The target is a CHC2 zinc finger from Nitrosomonadaceae.

Target sequence: MNATMRLLQDIKAYLSPRDFYRIELPTMASPRGDDWVNGGLCPFHADRHPGSYYVNLKTGAFCCFSCDANGGDIVSFLQLRDGLSFREALRKLADEWGV

Starting antibody Fv, numbered sequentially along each chain: VH: QVQLQHSGGGLEQPGGSLRISCAASGFTFSKHAMSWVRQAPGKGLQWVSTIYKGDRLIHYADSVRGRFTVSRDTSKNMVYLQMNSLRVEDTALYYCVKFSIFSDFWGQGTLVTVSS VL: DIQMTQSPATLSVSPGETVTLSCRASQSINRLLAWYRHKAGQAPMILVSGSGYRASGAPARFSGSGYGTEFTLTITSLQSEDFAVYYCLQPSISGYTFGQGTKVEVK

In silico complex, binder last:
Amino acid sequence: MNATMRLLQDIKAYLSPRDFYRIELPTMASPRGDDWVNGGLCPFHADRHPGSYYVNLKTGAFCCFSCDANGGDIVSFLQLRDGLSFREALRKLADEWGV
Amino acid sequence: QVQLQHSGGGLEQPGGSLRISCAASGFTFSKHAMSWVRQAPGKGLQWVSTIYKGDRLIHYADSVRGRFTVSRDTSKNMVYLQMNSLRVEDTALYYCVKFSIFSDFWGQGTLVTVSS
Amino acid sequence: DIQMTQSPATLSVSPGETVTLSCRASQSINRLLAWYRHKAGQAPMILVSGSGYRASGAPARFSGSGYGTEFTLTITSLQSEDFAVYYCLQPSISGYTFGQGTKVEVK
Repeated sequence: MNATMRLLQDIKAYLSPRDFYRIELPTMASPRGDDWVNGGLCPFHADRHPGSYYVNLKTGAFCCFSCDANGGDIVSFLQLRDGLSFREALRKLADEWGV
Repeated sequence: QVQLQHSGGGLEQPGGSLRISCAASGFTFSKHAMSWVRQAPGKGLQWVSTIYKGDRLIHYADSVRGRFTVSRDTSKNMVYLQMNSLRVEDTALYYCVKFSIFSDFWGQGTLVTVSS
Repeated sequence: DIQMTQSPATLSVSPGETVTLSCRASQSINRLLAWYRHKAGQAPMILVSGSGYRASGAPARFSGSGYGTEFTLTITSLQSEDFAVYYCLQPSISGYTFGQGTKVEVK
């Protein structure tokens, strides 16, 4: 495991996907549970109807059944949403979340 | 360049209230977590609170929970610490801090003194 | 709820010496540990983050190491500005925790 992957593992251990999505998805209702939940309006297309976008509050994975945007963790979410490289997404997490 | 400018320190009596503030510049303030850290005379550094972007997630140290409230005004790039029910042990130099493994920044601090 | 314990509490040394400071966490924090130097009258200065990543602007004589619960900061060839108090810090979802500090003083 290289140094960058070790840093990702460490940041993910301290930053809850639940807290991350609570802040980054303003249209997501206050979810119950720790697994797949409705993420509100999809941030990856011009979504007017909540019901197709889901996030996993335990793993950080996400999927939209309308536009097929998906990823396996909160880093992938930032890369796709913000057009960031892996390293840029990690820097954004550390800088914005105080890690 | 990142700058963190303190204001609002001073002297209060036990049971009193005081608000201290920190003005931020040189980064996208509304998108960053901001923290308060204090150091009592002759003591080490102690974390006080952190407010996260969107202002909906806030953590407090147990010693101040229920007495202190952190808030911010993103239109003015200000972070505030409202201190109520002050105790002598709250006497400290208070720093506002932007923690980051990549771009850590500390203000110079403001002194709060609580004494009779 | 993570406790950070630094040792020694005080270290008396001469300029030019090499010293090693220790920090122990009450539970694993992987590599998420930072080291700060705090000189009287100044804001704390970060030296090392992520256990072993030297911070921008920190002198090359500072190096960190560790994983899990045991961490060290090594200062080679101590300079006059290095006589200060050093803190370790863990950032976590339950709140940030500083160690109690190690004072490095001139012998």

All structures and effects of sequence changes described here are computed predictions, not measurements.

The first candidate changes VH Ile101 to Lys in CDR-H3, where Ile touches target Leu7 and Val99. With this change, the binder is predicted to hold the target more firmly. Lys keeps both neighbours, loses a backbone hydrogen bond to target Val99 and gains a salt bridge to target Asp10. A long, greasy stem with a charged tip probably suits this mixed surface. This becomes the current lead.

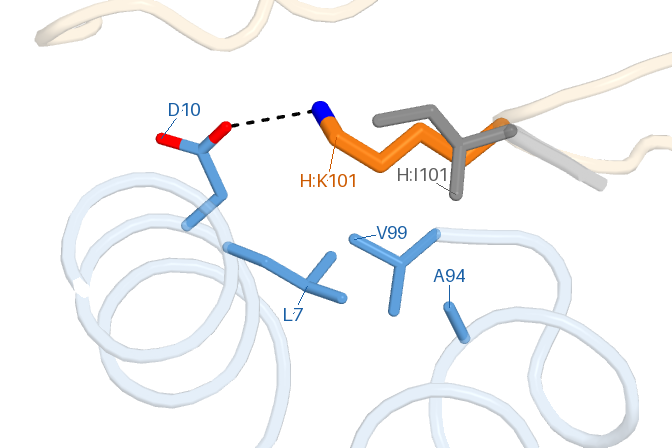
VH Ile101 to Lys beside target Leu7, Asp10 and Val99, with the old side chain gray, the new one orange and target residues blue. Each close-up shows one of several predicted models, with close polar atoms joined by dashes; the text counts only contacts that most of the models share.

Next, VH Lys101, paired with target Asp10, changes to Leu. When Leu is introduced, the modelled complex is weaker. Leu touches target Leu7, Ala94 and Val99 and restores the backbone bond, but this apparently cannot replace the salt bridge. Lys stays.

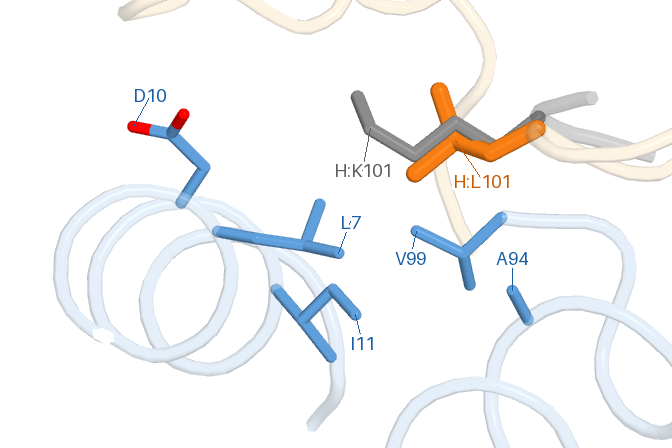
VH Lys101 to Leu with target Leu7, Asp10, Ala94 and Val99.

In CDR-L3, one candidate changes VL Pro91 to Tyr and VL Ile93 to Thr. Both original residues meet target Tyr14, and Ile also reaches target Trp97. Predicted binding after these changes is much weaker, and both are dropped. The binder cannot be placed reliably, so contacts offer no explanation.

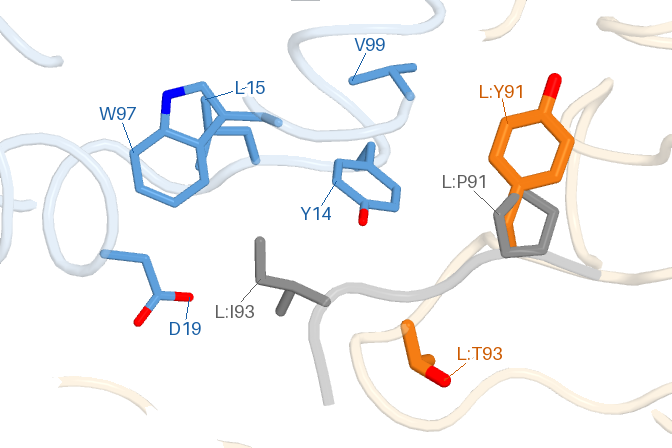
VL Pro91 to Tyr and Ile93 to Thr, overlaid on the earlier pose near target Tyr14 and Trp97.

VH Phe99, a CDR-H3 residue that only grazes target Gly98, changes to Leu. Adding this change should make binding about the same. Leu is just as peripheral, suggesting that the aromatic ring is dispensable. The current lead keeps Phe.

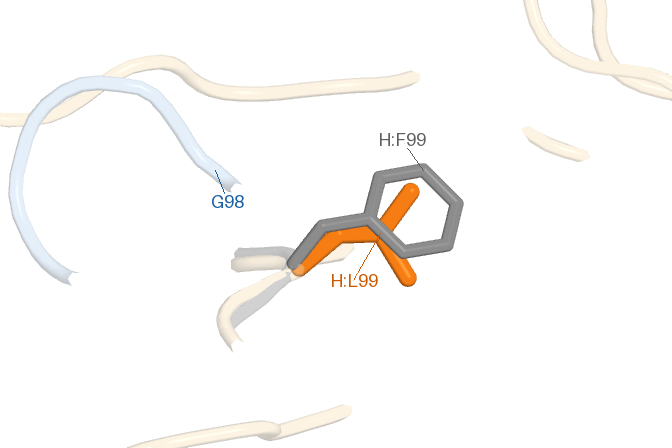
VH Phe99 to Leu beside target Gly98.

VL Arg31 changes to Ile in CDR-L1. Arg lies against target Arg6, hydrogen-bonds to target Gln9 and forms a salt bridge with target Asp10. If Ile is engineered in, the target is expected to find the binder an essentially unchanged partner. Ile touches only target Gln9. The lost bridge may matter little because VH Lys101 already serves the same acid. The change is not kept.

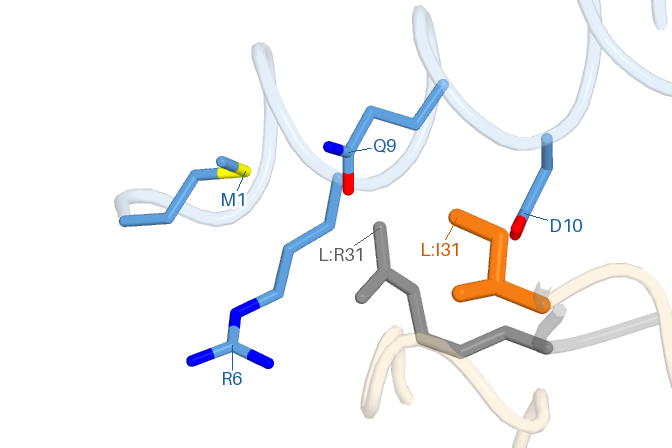
VL Arg31 to Ile with target Arg6, Gln9 and Asp10.

In CDR-H2, VH Leu57 rests against target Asp19 and Ile23 and changes to Trp. With Trp, the binder is predicted to hold the target far less firmly. No dependable bound structure emerges, so crowding by the large ring is only a guess. Leu stays.

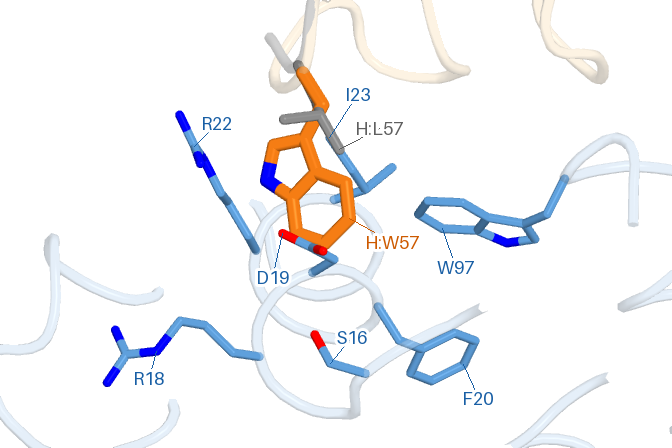
VH Leu57 to Trp, overlaid on the earlier pose near target Asp19, Arg22 and Ile23.

Another candidate combines VH Ala33 to Lys, in CDR-H1, with VL Leu32 to Pro, in CDR-L1. Ala makes a backbone hydrogen bond with target Glu96, while Leu covers target Asp10, Ala13 and Tyr14. When both are introduced, the computed complex is much weaker. Lys bonds instead to the backbone of target Trp97 and Gly98, and Pro just brushes target Asp10. Either loss could be responsible, and neither change is kept.

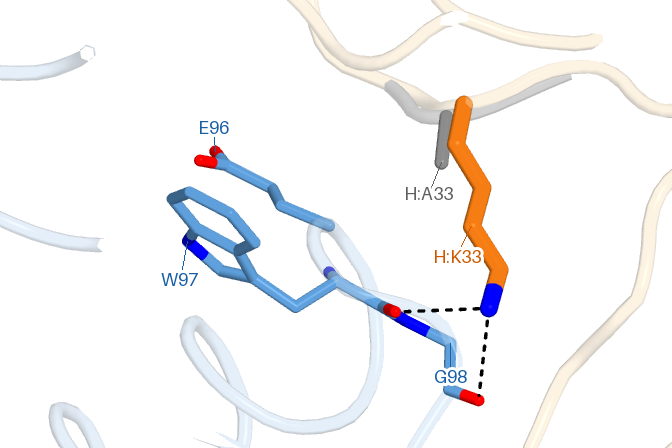
VH Ala33 to Lys with target Glu96, Trp97 and Gly98.

VH Phe99, in slight contact with target Gly98, now changes to Ser. Modelled binding after this change is much weaker. Ser skims target Asp95 and Gly98, which hardly explains the drop. Since Leu is tolerated, hydrophobic bulk here may support the binder's own loops. Phe stays.

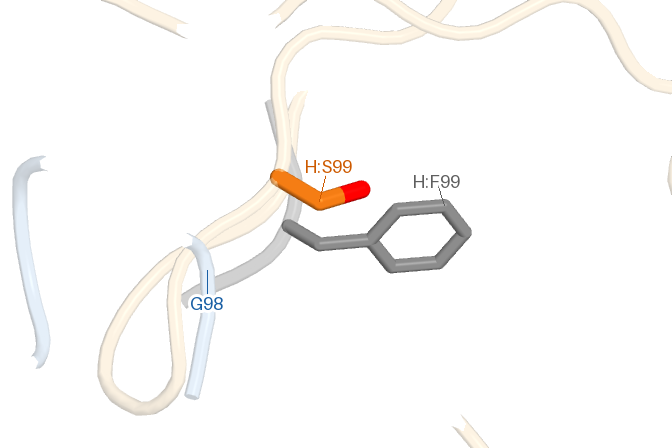
VH Phe99 to Ser beside target Gly98.

VH Tyr52 changes to Phe in CDR-H2. Tyr sits against target Trp97 and hydrogen-bonds to target Tyr14. Adding this change should make binding tighter. Phe keeps the Trp97 contact without the hydrogen bond, so burying the hydroxyl may cost more than that bond repays. This candidate becomes the current lead.

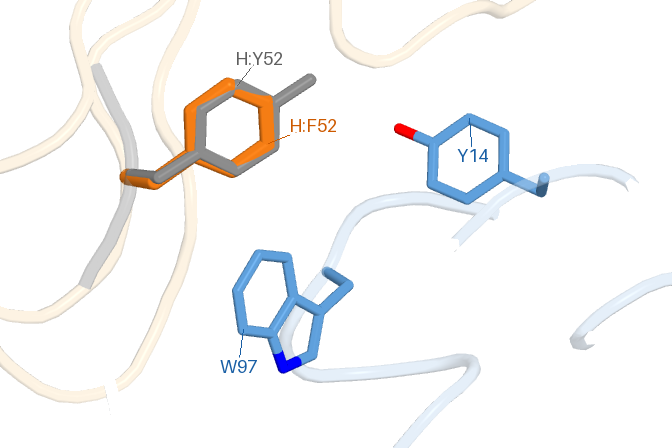
VH Tyr52 to Phe with target Tyr14 and Trp97.

VH Phe99 to Leu returns, paired with VL Leu32 to Lys. Phe lightly touches target Asp95 and Gly98, and VL Leu32 covers target Asp10, Ala13 and Tyr14. If both are engineered in, the target is expected to find a far looser partner. Lys scarcely reaches target Ala13, and VL Arg31 loses its salt bridge. The VH change alone is neutral in an earlier lead, so suspicion falls on the lost VL packing. Both are dropped.

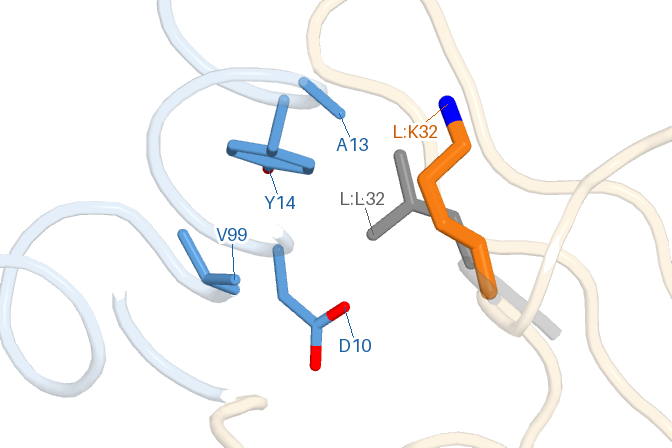
VL Leu32 to Lys with target Asp10, Ala13 and Tyr14.

In CDR-H3, VH Phe102 lies across target Leu7, Arg91 and Ala94 and changes to Lys. With Lys, the binder is predicted to hold the target far less firmly. The new side chain finds no lasting contact. Lost hydrophobic packing and repulsion from target Arg91 are both plausible causes. Phe stays.

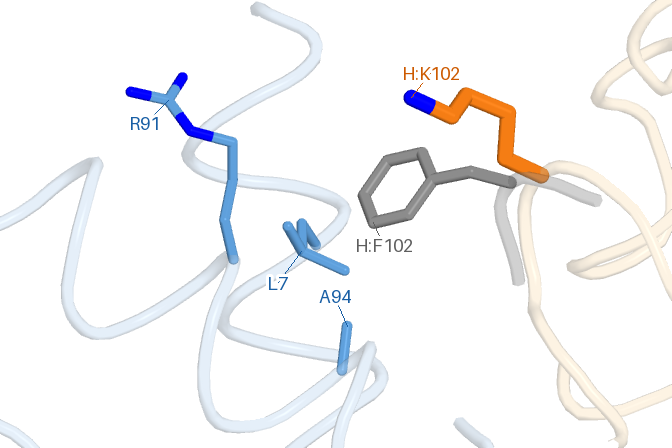
VH Phe102 to Lys with target Leu7, Arg91 and Ala94.

The next candidate changes VL Leu32 to Val and, in CDR-L3, VL Ser92 to Gly. Leu contacts target Asp10, Ala13 and Tyr14, which Ser also brushes. When the pair is introduced, the predicted complex is much weaker. Val no longer reaches target Ala13, and Gly remains marginal. Shorter reach or a floppier loop could be the cause. Neither is kept.

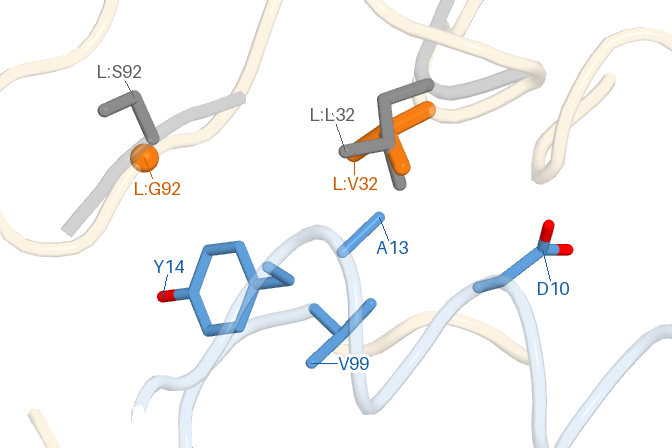
VL Leu32 to Val and Ser92 to Gly with target Asp10, Ala13 and Tyr14.

VH Phe102 to His comes with VL Ile93 to Ser. Phe meets target Leu7, Arg91 and Ala94, and Ile meets target Tyr14 and Trp97. Computed binding after these changes is much weaker. His makes no stable contact, while Ser leaves target Trp97 and hydrogen-bonds to target Asp19 and the Tyr14 backbone. The polar gains apparently fail to offset the packing lost at one or both sites. The current lead stands.

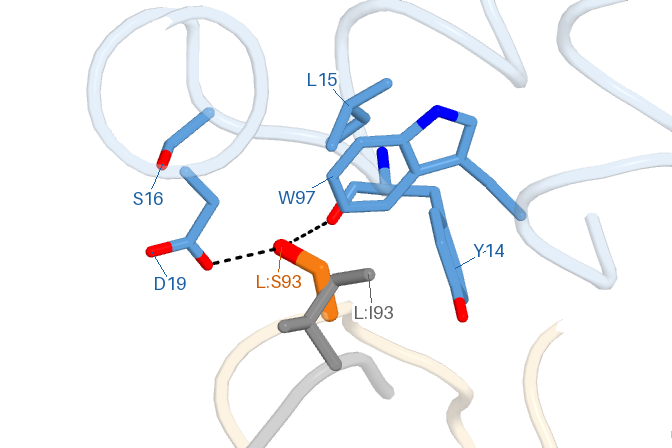
VL Ile93 to Ser with target Tyr14, Asp19 and Trp97.

One candidate changes VH Lys101 to Ile and VL Ile93 to Leu. Lys engages target Leu7 and Asp10, and VL Ile93 touches target Tyr14 and Trp97. Adding both should make binding much weaker. The VH position gains nonpolar contacts but loses its salt bridge, and Leu trades target Trp97 for Leu15. Losing Lys probably contributes, as before, though the share of each change is unknown. Both are dropped.

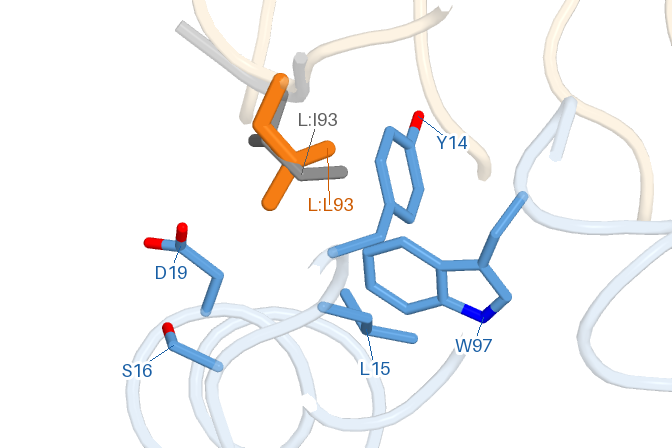
VL Ile93 to Leu with target Tyr14, Leu15 and Trp97.

VH His32 to Tyr, in CDR-H1, is combined with VL Pro91 to Arg. His lies against target Asp95 and Glu96, and Pro against target Tyr14. If both are engineered in, the target is expected to find a tighter partner. Tyr keeps the same neighbours, while Arg hydrogen-bonds to the backbone of target Val99. The broader ring or the new bond could help, but neither is tested alone. Both join the current lead.

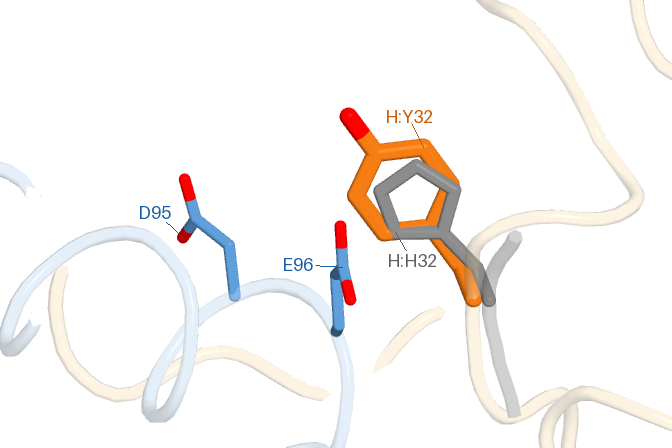
VH His32 to Tyr with target Asp95 and Glu96.

VH Lys101 to Leu is then paired with VL Ser51 to His in CDR-L2. Lys contacts target Leu7 and Asp10, whereas Ser has no consistent contact. With these changes, the binder is predicted to hold the target less firmly. Leu touches target Leu7 and Ala94, and His reaches target Leu7, Asp10 and Val99. These contacts seem not to make up for the missing salt bridge, and neither change is kept.

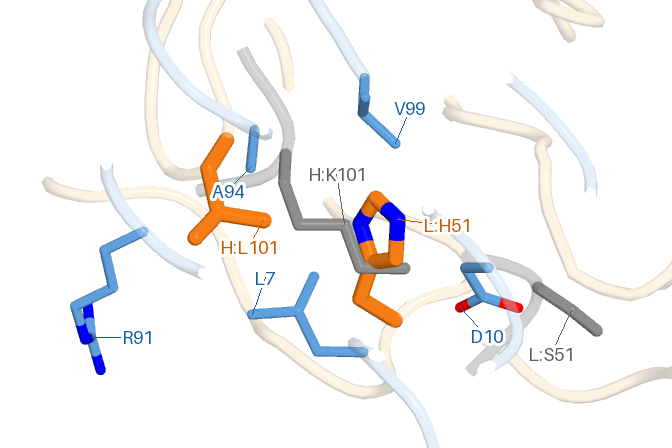
VH Lys101 to Leu and VL Ser51 to His with target Leu7, Asp10, Ala94 and Val99.

The best design carries VH His32 to Tyr, VH Tyr52 to Phe, VH Ile101 to Lys and VL Pro91 to Arg. Its interface is modelled with confidence, and its predicted binding is far stronger than the starting antibody's.

Final sequence: VH: QVQLQHSGGGLEQPGGSLRISCAASGFTFSKYAMSWVRQAPGKGLQWVSTIFKGDRLIHYADSVRGRFTVSRDTSKNMVYLQMNSLRVEDTALYYCVKFSKFSDFWGQGTLVTVSS VL: DIQMTQSPATLSVSPGETVTLSCRASQSINRLLAWYRHKAGQAPMILVSGSGYRASGAPARFSGSGYGTEFTLTITSLQSEDFAVYYCLQRSISGYTFGQGTKVEVK

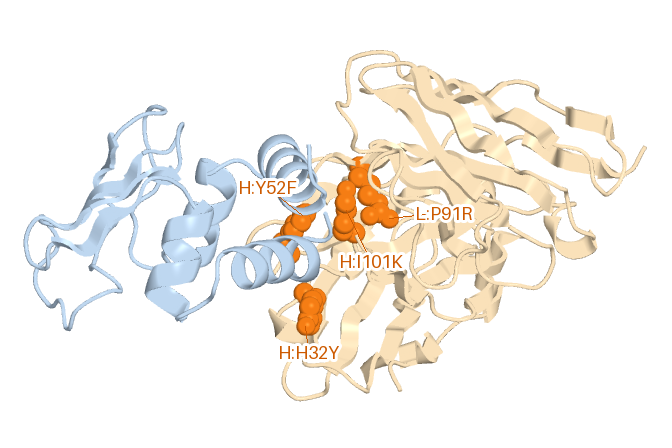
The whole final complex, with the target pale blue, the binder pale orange and changed side chains as orange spheres.

For this target, the predictions favor Lys at VH 101 to span target Leu7 and Asp10, and Phe at VH 52 against target Trp97. VH Tyr32 and VL Arg91 are favored as a pair, facing the target's C-terminal stretch. Worth preserving are VH Phe102 by target Arg91, VH Leu57 by target Ile23, and hydrophobic bulk at VH 99. VL Leu32 and Ile93 around target Tyr14 also look important, although they are only ever changed in combination. VH Lys53, salt-bridged to target Glu24 and Glu96, remains untested, while VL 31 tolerates losing its charge.

The predictions argue against Ile or Leu at VH 101, Trp at VH 57, Ser at VH 99 and Lys at VH 102. They also discourage trading established hydrophobic packing for extra hydrogen bonds.